Designing a minibinder against U6 snRNA phosphodiesterase

The target is U6 snRNA phosphodiesterase from Mycenaceae, possibly a single domain of it: MKRDAVAASLVAYSDSESDVEKPSPEPPPPPAKKRKLPTLSNTLSGPKHIDDPSQHQGRTRSTPHVDGQWATHIYAHVLPDSTFVKLVQHIIDAARTVVPSLHSLVSPGQGEDGPSEQEPELHVSLSRPIFLRAEQREEFRNEVRKIAAGTSRFAASFARISSLTNDDNTRIFLVLEIGAGHPELSAFTNALTPLLQTIRQKEYYASPRFHASIGWALETTPTGSKISAFPETLLPMLNERYSARLSATSSMCDIAEVGVRIGKMVTLCPLQ

Starting binder: SEEEERAELIQFLRDFTALAKKSGLPGSKIYQDELRKLIEETKKGGDLDEIFRKLFEVLDNFKEEVAYAMKHGYPSEQQ

Computed backbone of the complex, before any changes:
């Protein structure tokens, strides 16, 4: 008995989750009963504010081999204080006067999937996107937890405002780059490398630019043509206004946890 | 009929493959490859209950990755 597959099953009852609707499980289903395909409309819409011109766009244990389906990401988990959050919001607001299309990654309540019930958090990526097989998930999580437990906590600073694009140049990100704390973050990514090699995933960059993303914009039109979303004046203006406050000792953040996201599951791994 | 059901499923899988390609997600080729395997399993008369189960798993993983990428981004440091 499972919920989605066959209509009546997703329905009303297995309120283990809410997706559902569906109907019952089935004994051998009546031969005439037709399985229902899901819709693809709005699959790429995600949060409402994603402007996606490229339109882009049923649990279990030992699933037959499905290579690389479990998207995984490792990051330093930063909970900034309210003063730092306000500073970041001022940076985003100033950037929006020049780039009105900029989406905030720090503002609560956008996207409407959840009211802003939690304080904003920042992520400093420590891995590229990783894709695990189902049977690799538990050991991977445990190995990252072991590395974190052997790593001392440290303080980090966000020394400058800069930009990065994604690999296929469809998005540009407004980022805060790490200054202090860079050697400690680099040591952590180096410690991850043997684990990543064991599962044949790409290791992190050799000369990393550790950063926290605070906003993004599309660099393609609805028809797929390339555009440049950030004028050349943007980063100089933002750094002139804000870099001194970002570099102040009062703006340093403690790095005390590493997050491991595997699919929908997030595990926060404490540092020593 | 089952043949009609398989034809509709194959068309859906092709549409989903195209969507995954257009998504620009870092793992879009992984999703595309899995969907292409499901197309072949469907053409070869594979068990539709198993194919649908796999399809829903791929779709759930894809949707979660879209949501995560929107929320957190994946900047490349190879600038």

All structures and binding outcomes here are computed rather than measured, and may be mistaken.

1. How does p.Glu57Ser/p.Pro75Gln fare against the starting binder, which is the first template? It is predicted to fare about equally. Helix 3 position 57 only grazes the target with either residue. In the binder's tail, Gln75 trades proline's packing against target Leu164, Phe173 and His211 for packing and hydrogen bonds around Tyr205 and Arg209. Its neighbours lose hydrogen bonds, so gains and losses may cancel. The template stays.

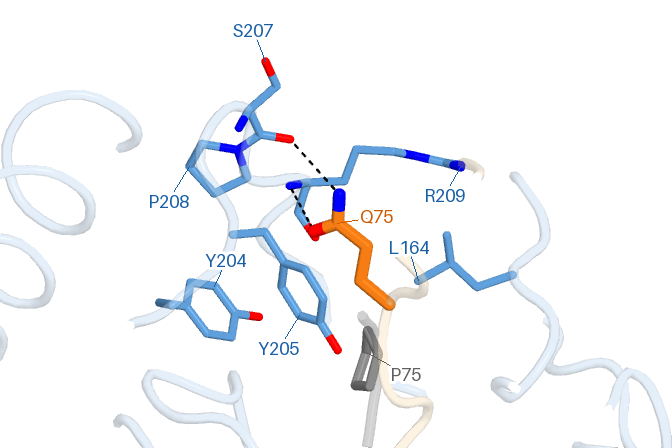
Binder p.Pro75Gln near target Leu164, Tyr205 and Arg209, with the old binder overlaid on the new pose (old side chain gray, new orange, target blue). Here and below, any dashes link polar atoms that lie close in one sampled model; the discussion ignores those that don't recur across predictions.

2. Would p.Val66Ala bind more weakly than the template, or more strongly? Much more strongly, by prediction. Binder Val66, in helix 3, rests against target Leu44, whereas alanine has no lasting contact. The binder shifts, bringing its Pro26 against target Phe131 and its Glu57 and Asn61 against target Trp70. The smaller side chain may let it settle more favorably. This design becomes the template.

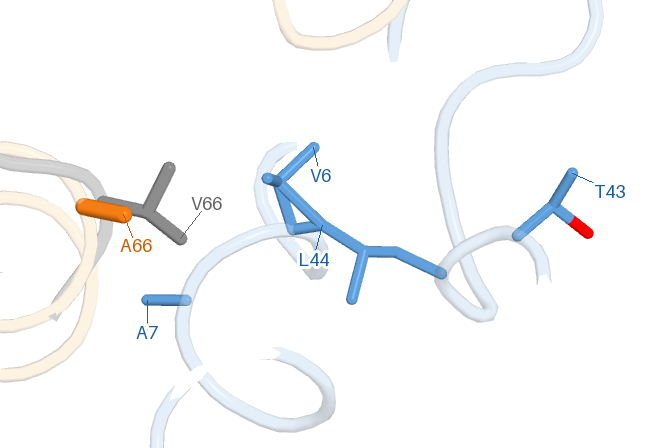
Binder p.Val66Ala near target Thr43 and Leu44.

3. Where does p.Phe62Asn stand relative to the template? Far behind in predicted binding. Binder Phe62, in helix 3, has no stable target contact in the template, and the new design cannot be placed reliably, so contacts do not explain the drop. The aromatic ring may support the binder's own fold.

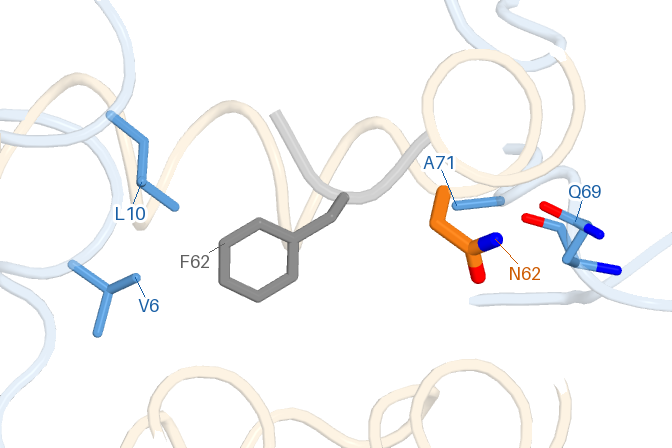
Binder p.Phe62Asn, overlaid on the earlier pose, near target Leu10, Gln69 and Ala71.

4. How does p.Phe56Tyr/p.Asn61Ser compare with the template? It is predicted to fare worse. In helix 3, Tyr56 keeps the packing against target Pro38 and adds a hydrogen bond to the Lys36 backbone. Binder Ser61, however, loses asparagine's hydrogen bonds and packing with target Gln69 and Trp70. Serine may be too short, though neither mutation is tested alone.

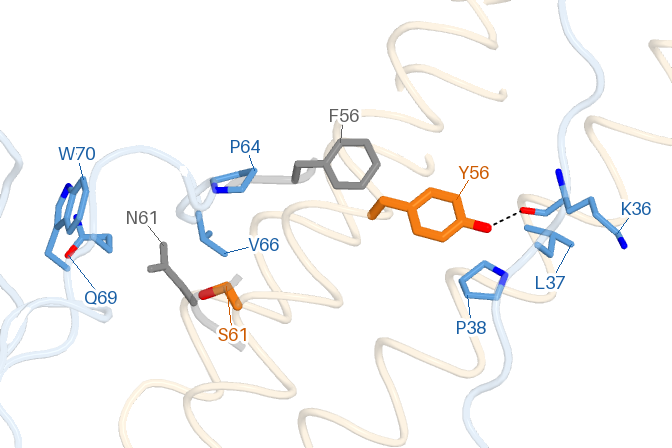
Binder p.Phe56Tyr/p.Asn61Ser near target Lys36, Pro38, Gln69 and Trp70.

5. Would p.Gln79Leu weaken binding or strengthen it? Weaken it, according to the prediction. The template's last residue, Gln79, lies against target Leu164 and Thr165 and hydrogen-bonds to the threonine's backbone and side chain. Leucine's side chain cannot form such bonds and merely brushes target Tyr205 and Ser207, suggesting that the amide helps secure the tail.

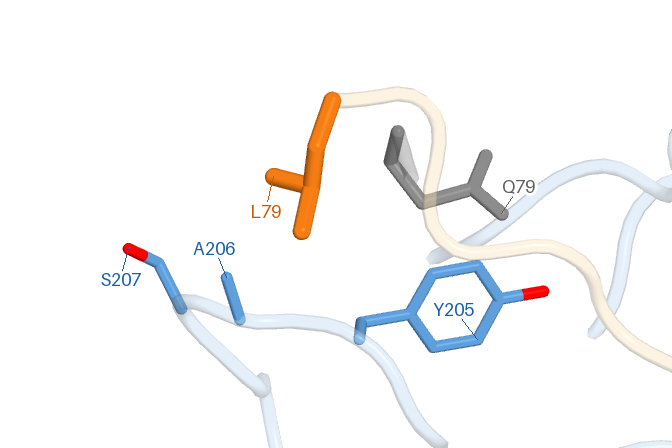
Binder p.Gln79Leu near target Tyr205 and Ser207, with the old binder overlaid on the new pose.

6. Where does p.Asn61Phe rank for binding? It is computed to fall behind the template. Binder Phe61 still contacts target Gln69 and Trp70 but forfeits the hydrogen bonds to both, and binder Glu57 leaves that tryptophan. Together with the serine in design 4, this suggests that the position needs both reach and polarity.

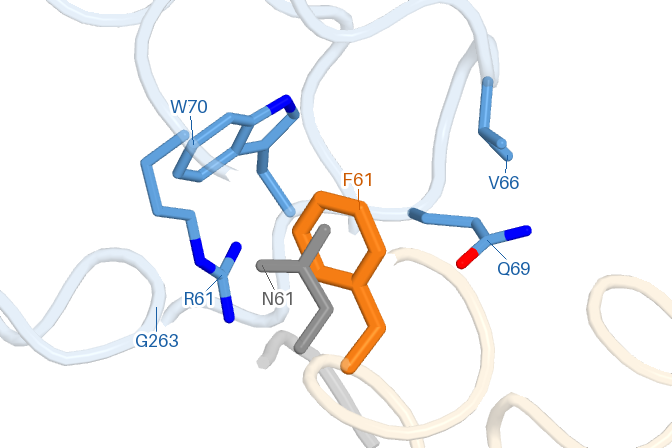
Binder p.Asn61Phe near target Gln69 and Trp70.

7. How does p.Phe56Arg/p.His72Tyr fare beside the template? It is expected to bind better. In helix 3, Arg56 gives up phenylalanine's contact with target Pro38, while Tyr72 sits against target His123 as histidine does. The pose shifts, but these contacts do not explain the gain, and neither mutation can be credited alone. Both enter the template.

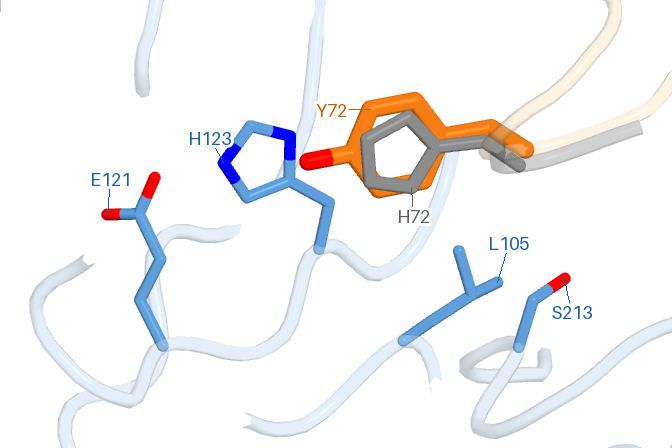
Binder p.His72Tyr near target Glu121, His123 and Ser213.

8. Would p.Phe52Ile bind more weakly or more strongly than the template? More weakly, as modelled. Binder Phe52, in helix 3, lies against target Arg35; isoleucine keeps that partner and adds Leu37. The contacts alone do not account for the loss, though a flat ring may suit arginine better than a branched side chain does.

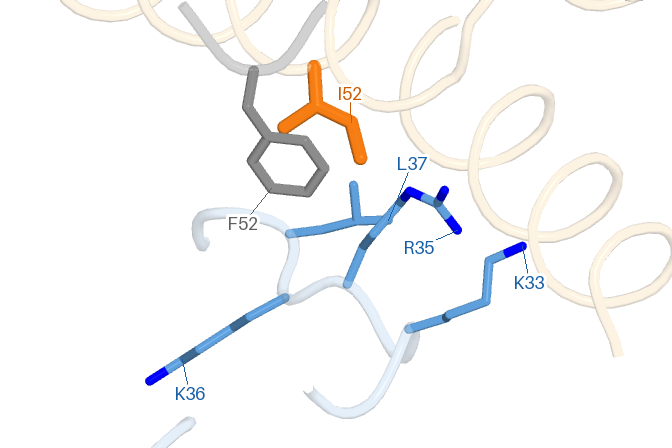
Binder p.Phe52Ile near target Arg35 and Leu37.

9. Where does p.Lys22Met/p.Pro75Phe stand? Level with the template in predicted binding. Helix 1 position 22 goes from grazing target Pro47 to packing against Met1. In the tail, where proline now makes only faint contact, Phe75 nestles among target residues including Leu164, Phe173 and His211. A larger ring apparently fits, but the pair brings no clear benefit and is not kept.

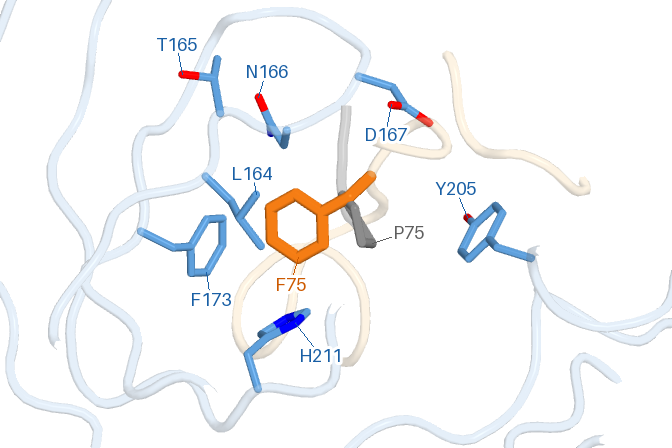
Binder p.Pro75Phe near target Leu164, Phe173 and His211.

10. How does p.Ile30Val fare against the template? Worse, the prediction says. Binder Ile30, in helix 2, spans target Asp67, Gly68, Gln69 and Phe131. Valine, one carbon smaller, retains only Gln69, so the extra reach probably matters. The shifted binder also loses the salt bridge from its Asp60 to target Lys264.

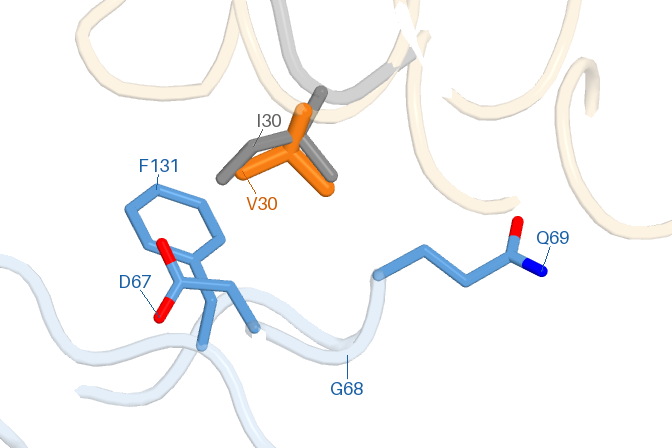
Binder p.Ile30Val near target Asp67, Gly68, Gln69 and Phe131.

11. Would p.Ala69Trp make binding weaker or stronger? Weaker than the template's, by prediction. Binder Ala69, in helix 3, has no persistent partner, while tryptophan reaches target His73 and Pro129. However, binder Pro26 loses target Phe131, and binder Ile30 loses target Asp67 and Gly68. The bulky ring seems to win its contacts by displacing others.

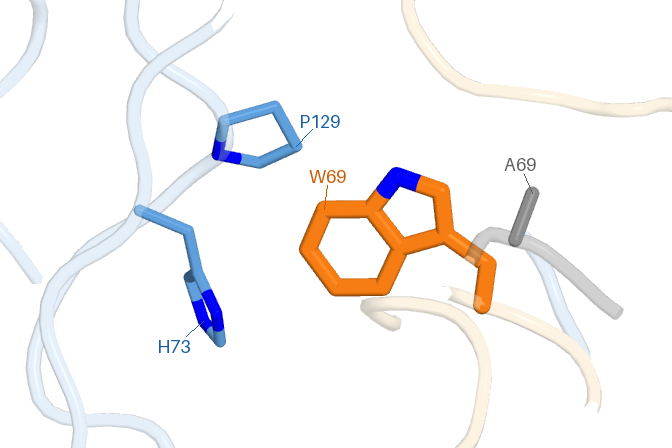
Binder p.Ala69Trp near target His73 and Pro129.

12. Where does p.Asp60Lys place relative to the template? Far behind in computed binding. Binder Asp60, in helix 3, forms a salt bridge with target Lys264. Lysine loses it and only skims target Thr63, while binder Glu57 and Asn61 lose packing too. Replacing attraction with like-charge repulsion plausibly unsettles this stretch of helix.

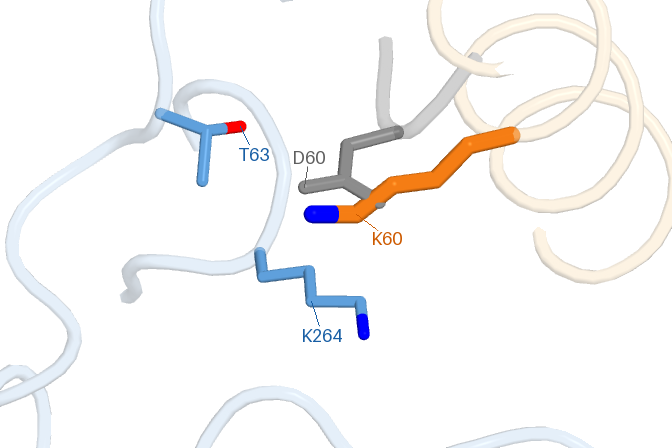
Binder p.Asp60Lys near target Thr63 and Lys264.

13. How does p.Glu8Tyr compare with the template? It is predicted to fare better. In helix 1, Glu8 has no lasting target contact, and tyrosine only brushes target Leu37. The benefit may be indirect, since the pose shifts and binder Leu19 and Phe62 gain hydrophobic packing against target Leu10. This design becomes the template.

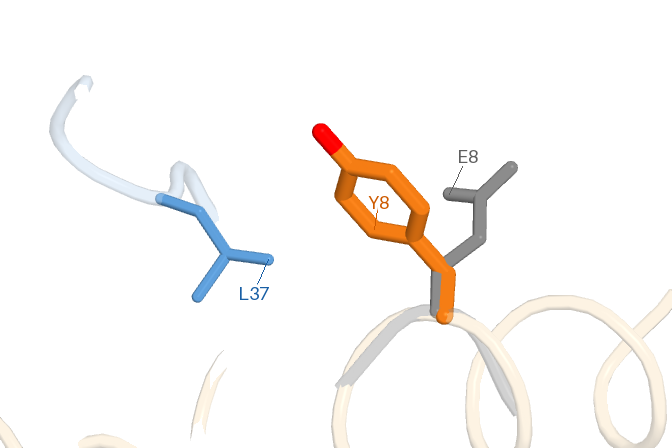
Binder p.Glu8Tyr near target Leu37, with the old binder overlaid on the new pose.

14. Would p.Lys63His/p.Ser76Trp bind more weakly than the template, or more strongly? Much more weakly, as modelled. In helix 3, His63 loses lysine's hydrogen bond to target Ser14. In the tail, Trp76 keeps the backbone pairing with target Thr165 but loses serine's hydrogen bond and packing with Asp167. Either polar loss could matter, and their effects cannot be separated.

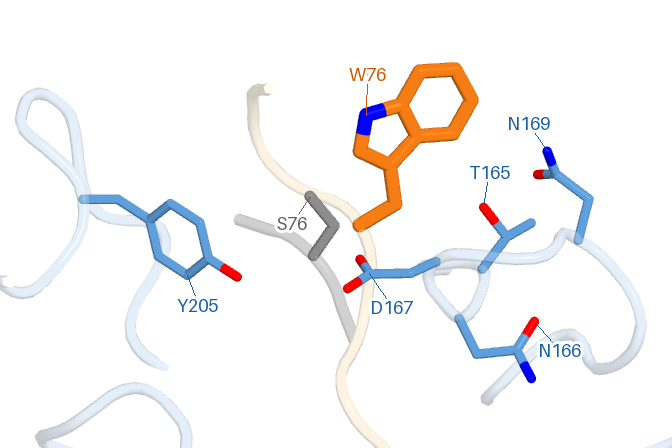
Binder p.Ser76Trp near target Thr165, Asn166 and Asp167.

15. Where does p.Glu5Asp/p.Glu65Leu stand? Behind the template in expected binding. In helix 1, Asp5 keeps glutamate's charge but loses the salt bridge to target Arg35, perhaps because it is shorter. In helix 3, Leu65 meets target Ala71 and Phe131 as glutamate does. Binder Phe12 and Phe16 also leave target Leu40, and either mutation could be responsible.

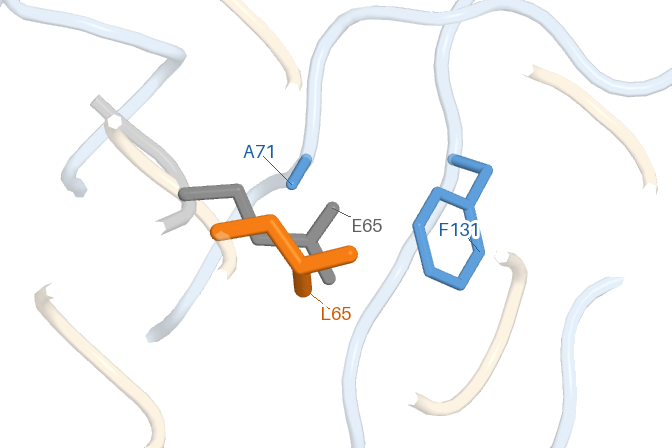
Binder p.Glu65Leu near target Ala71 and Phe131.

16. How does p.Phe52Arg/p.Ser76Lys fare beside the template? It is computed to fare worse. Binder Arg52 abandons target Arg35 and Leu37 for Pro30, possibly through charge repulsion, and binder Glu5 loses its salt bridge. Binder Lys76 swaps serine's hydrogen bond to the target Asp167 side chain for bonds to that residue's backbone and to Asn169. Neither mutation can be blamed alone.

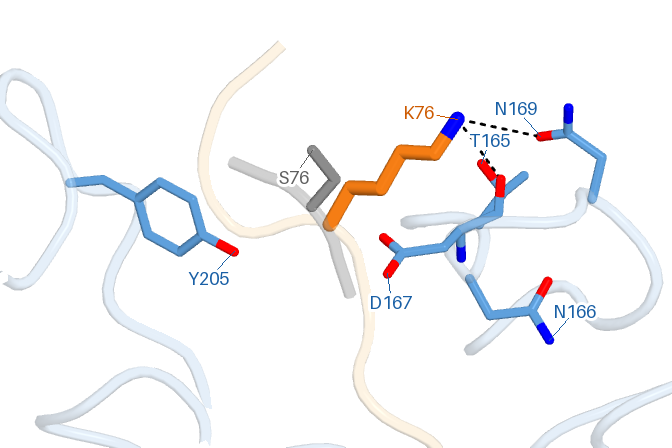
Binder p.Ser76Lys near target Thr165, Asp167 and Asn169.

17. Would p.Ala20Val weaken binding or strengthen it? Probably neither; the prediction is roughly equal. Helix 1 position 20 makes no sustained target contact with either residue. A shift costs binder Phe62 its contact with target Leu10 and binder Tyr72 its hydrogen bond to target His123, without an evident penalty. The template stays.

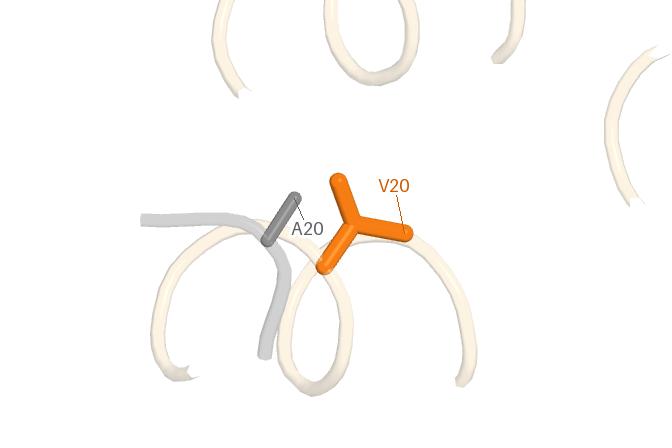
Binder p.Ala20Val, with no target residue close enough to draw.

The best design overall is design 13, which carries p.Glu8Tyr/p.Phe56Arg/p.Val66Ala/p.His72Tyr. It is predicted to bind far better than the starting binder, and its interface is modelled with confidence.

Final binder: SEEEERAYLIQFLRDFTALAKKSGLPGSKIYQDELRKLIEETKKGGDLDEIFRKLREVLDNFKEEAAYAMKYGYPSEQQ

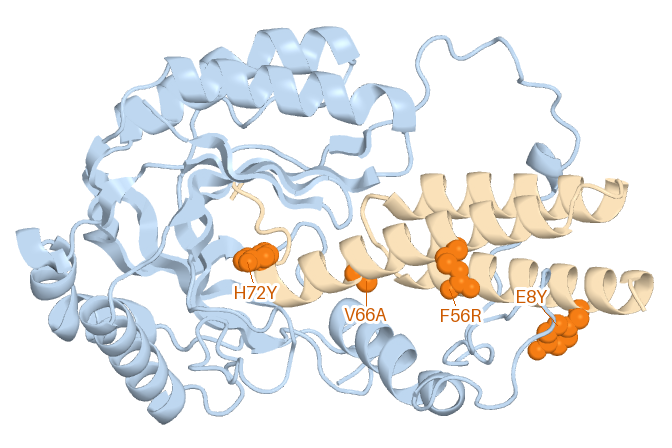
The whole final complex, with the target pale blue, the binder pale orange and the side chains that differ from the start as orange spheres.

The predictions favor a binder that meets this target's basic residues with acids: Glu5 and Asp49 at target Arg35, Asp60 at target Lys264, and Glu64 at target Arg261. They also favor ample hydrophobic side chains, with Phe12, Phe16 and Phe52 along the target stretch from Arg35 to Leu40, Ile30 at target Phe131, and Leu19 and Phe62 at target Leu10. Binder Tyr68 and Tyr72 set aromatic rings against target His73 and His123.

Hydrogen-bonding side chains appear to suit the remaining anchors: Asn61 at target Gln69 and Trp70, Lys63 at target Ser14, Ser76 at target Asp167, Glu77 at target Tyr204 and His211, and Gln79 at target Thr165. Alanine is preferred over the larger residues tried at binder positions 66 and 69, and tyrosine over glutamate at 8, apparently for their effects on the overall pose.

Above all, the predictions argue against reversing the binder's charge at 60, replacing the ring at 62 with a small polar group, or combining histidine at 63 with tryptophan at 76. They also disfavor trimming Ile30, removing the ring at 52, and replacing the amides at 61 and 79 with hydrophobic groups.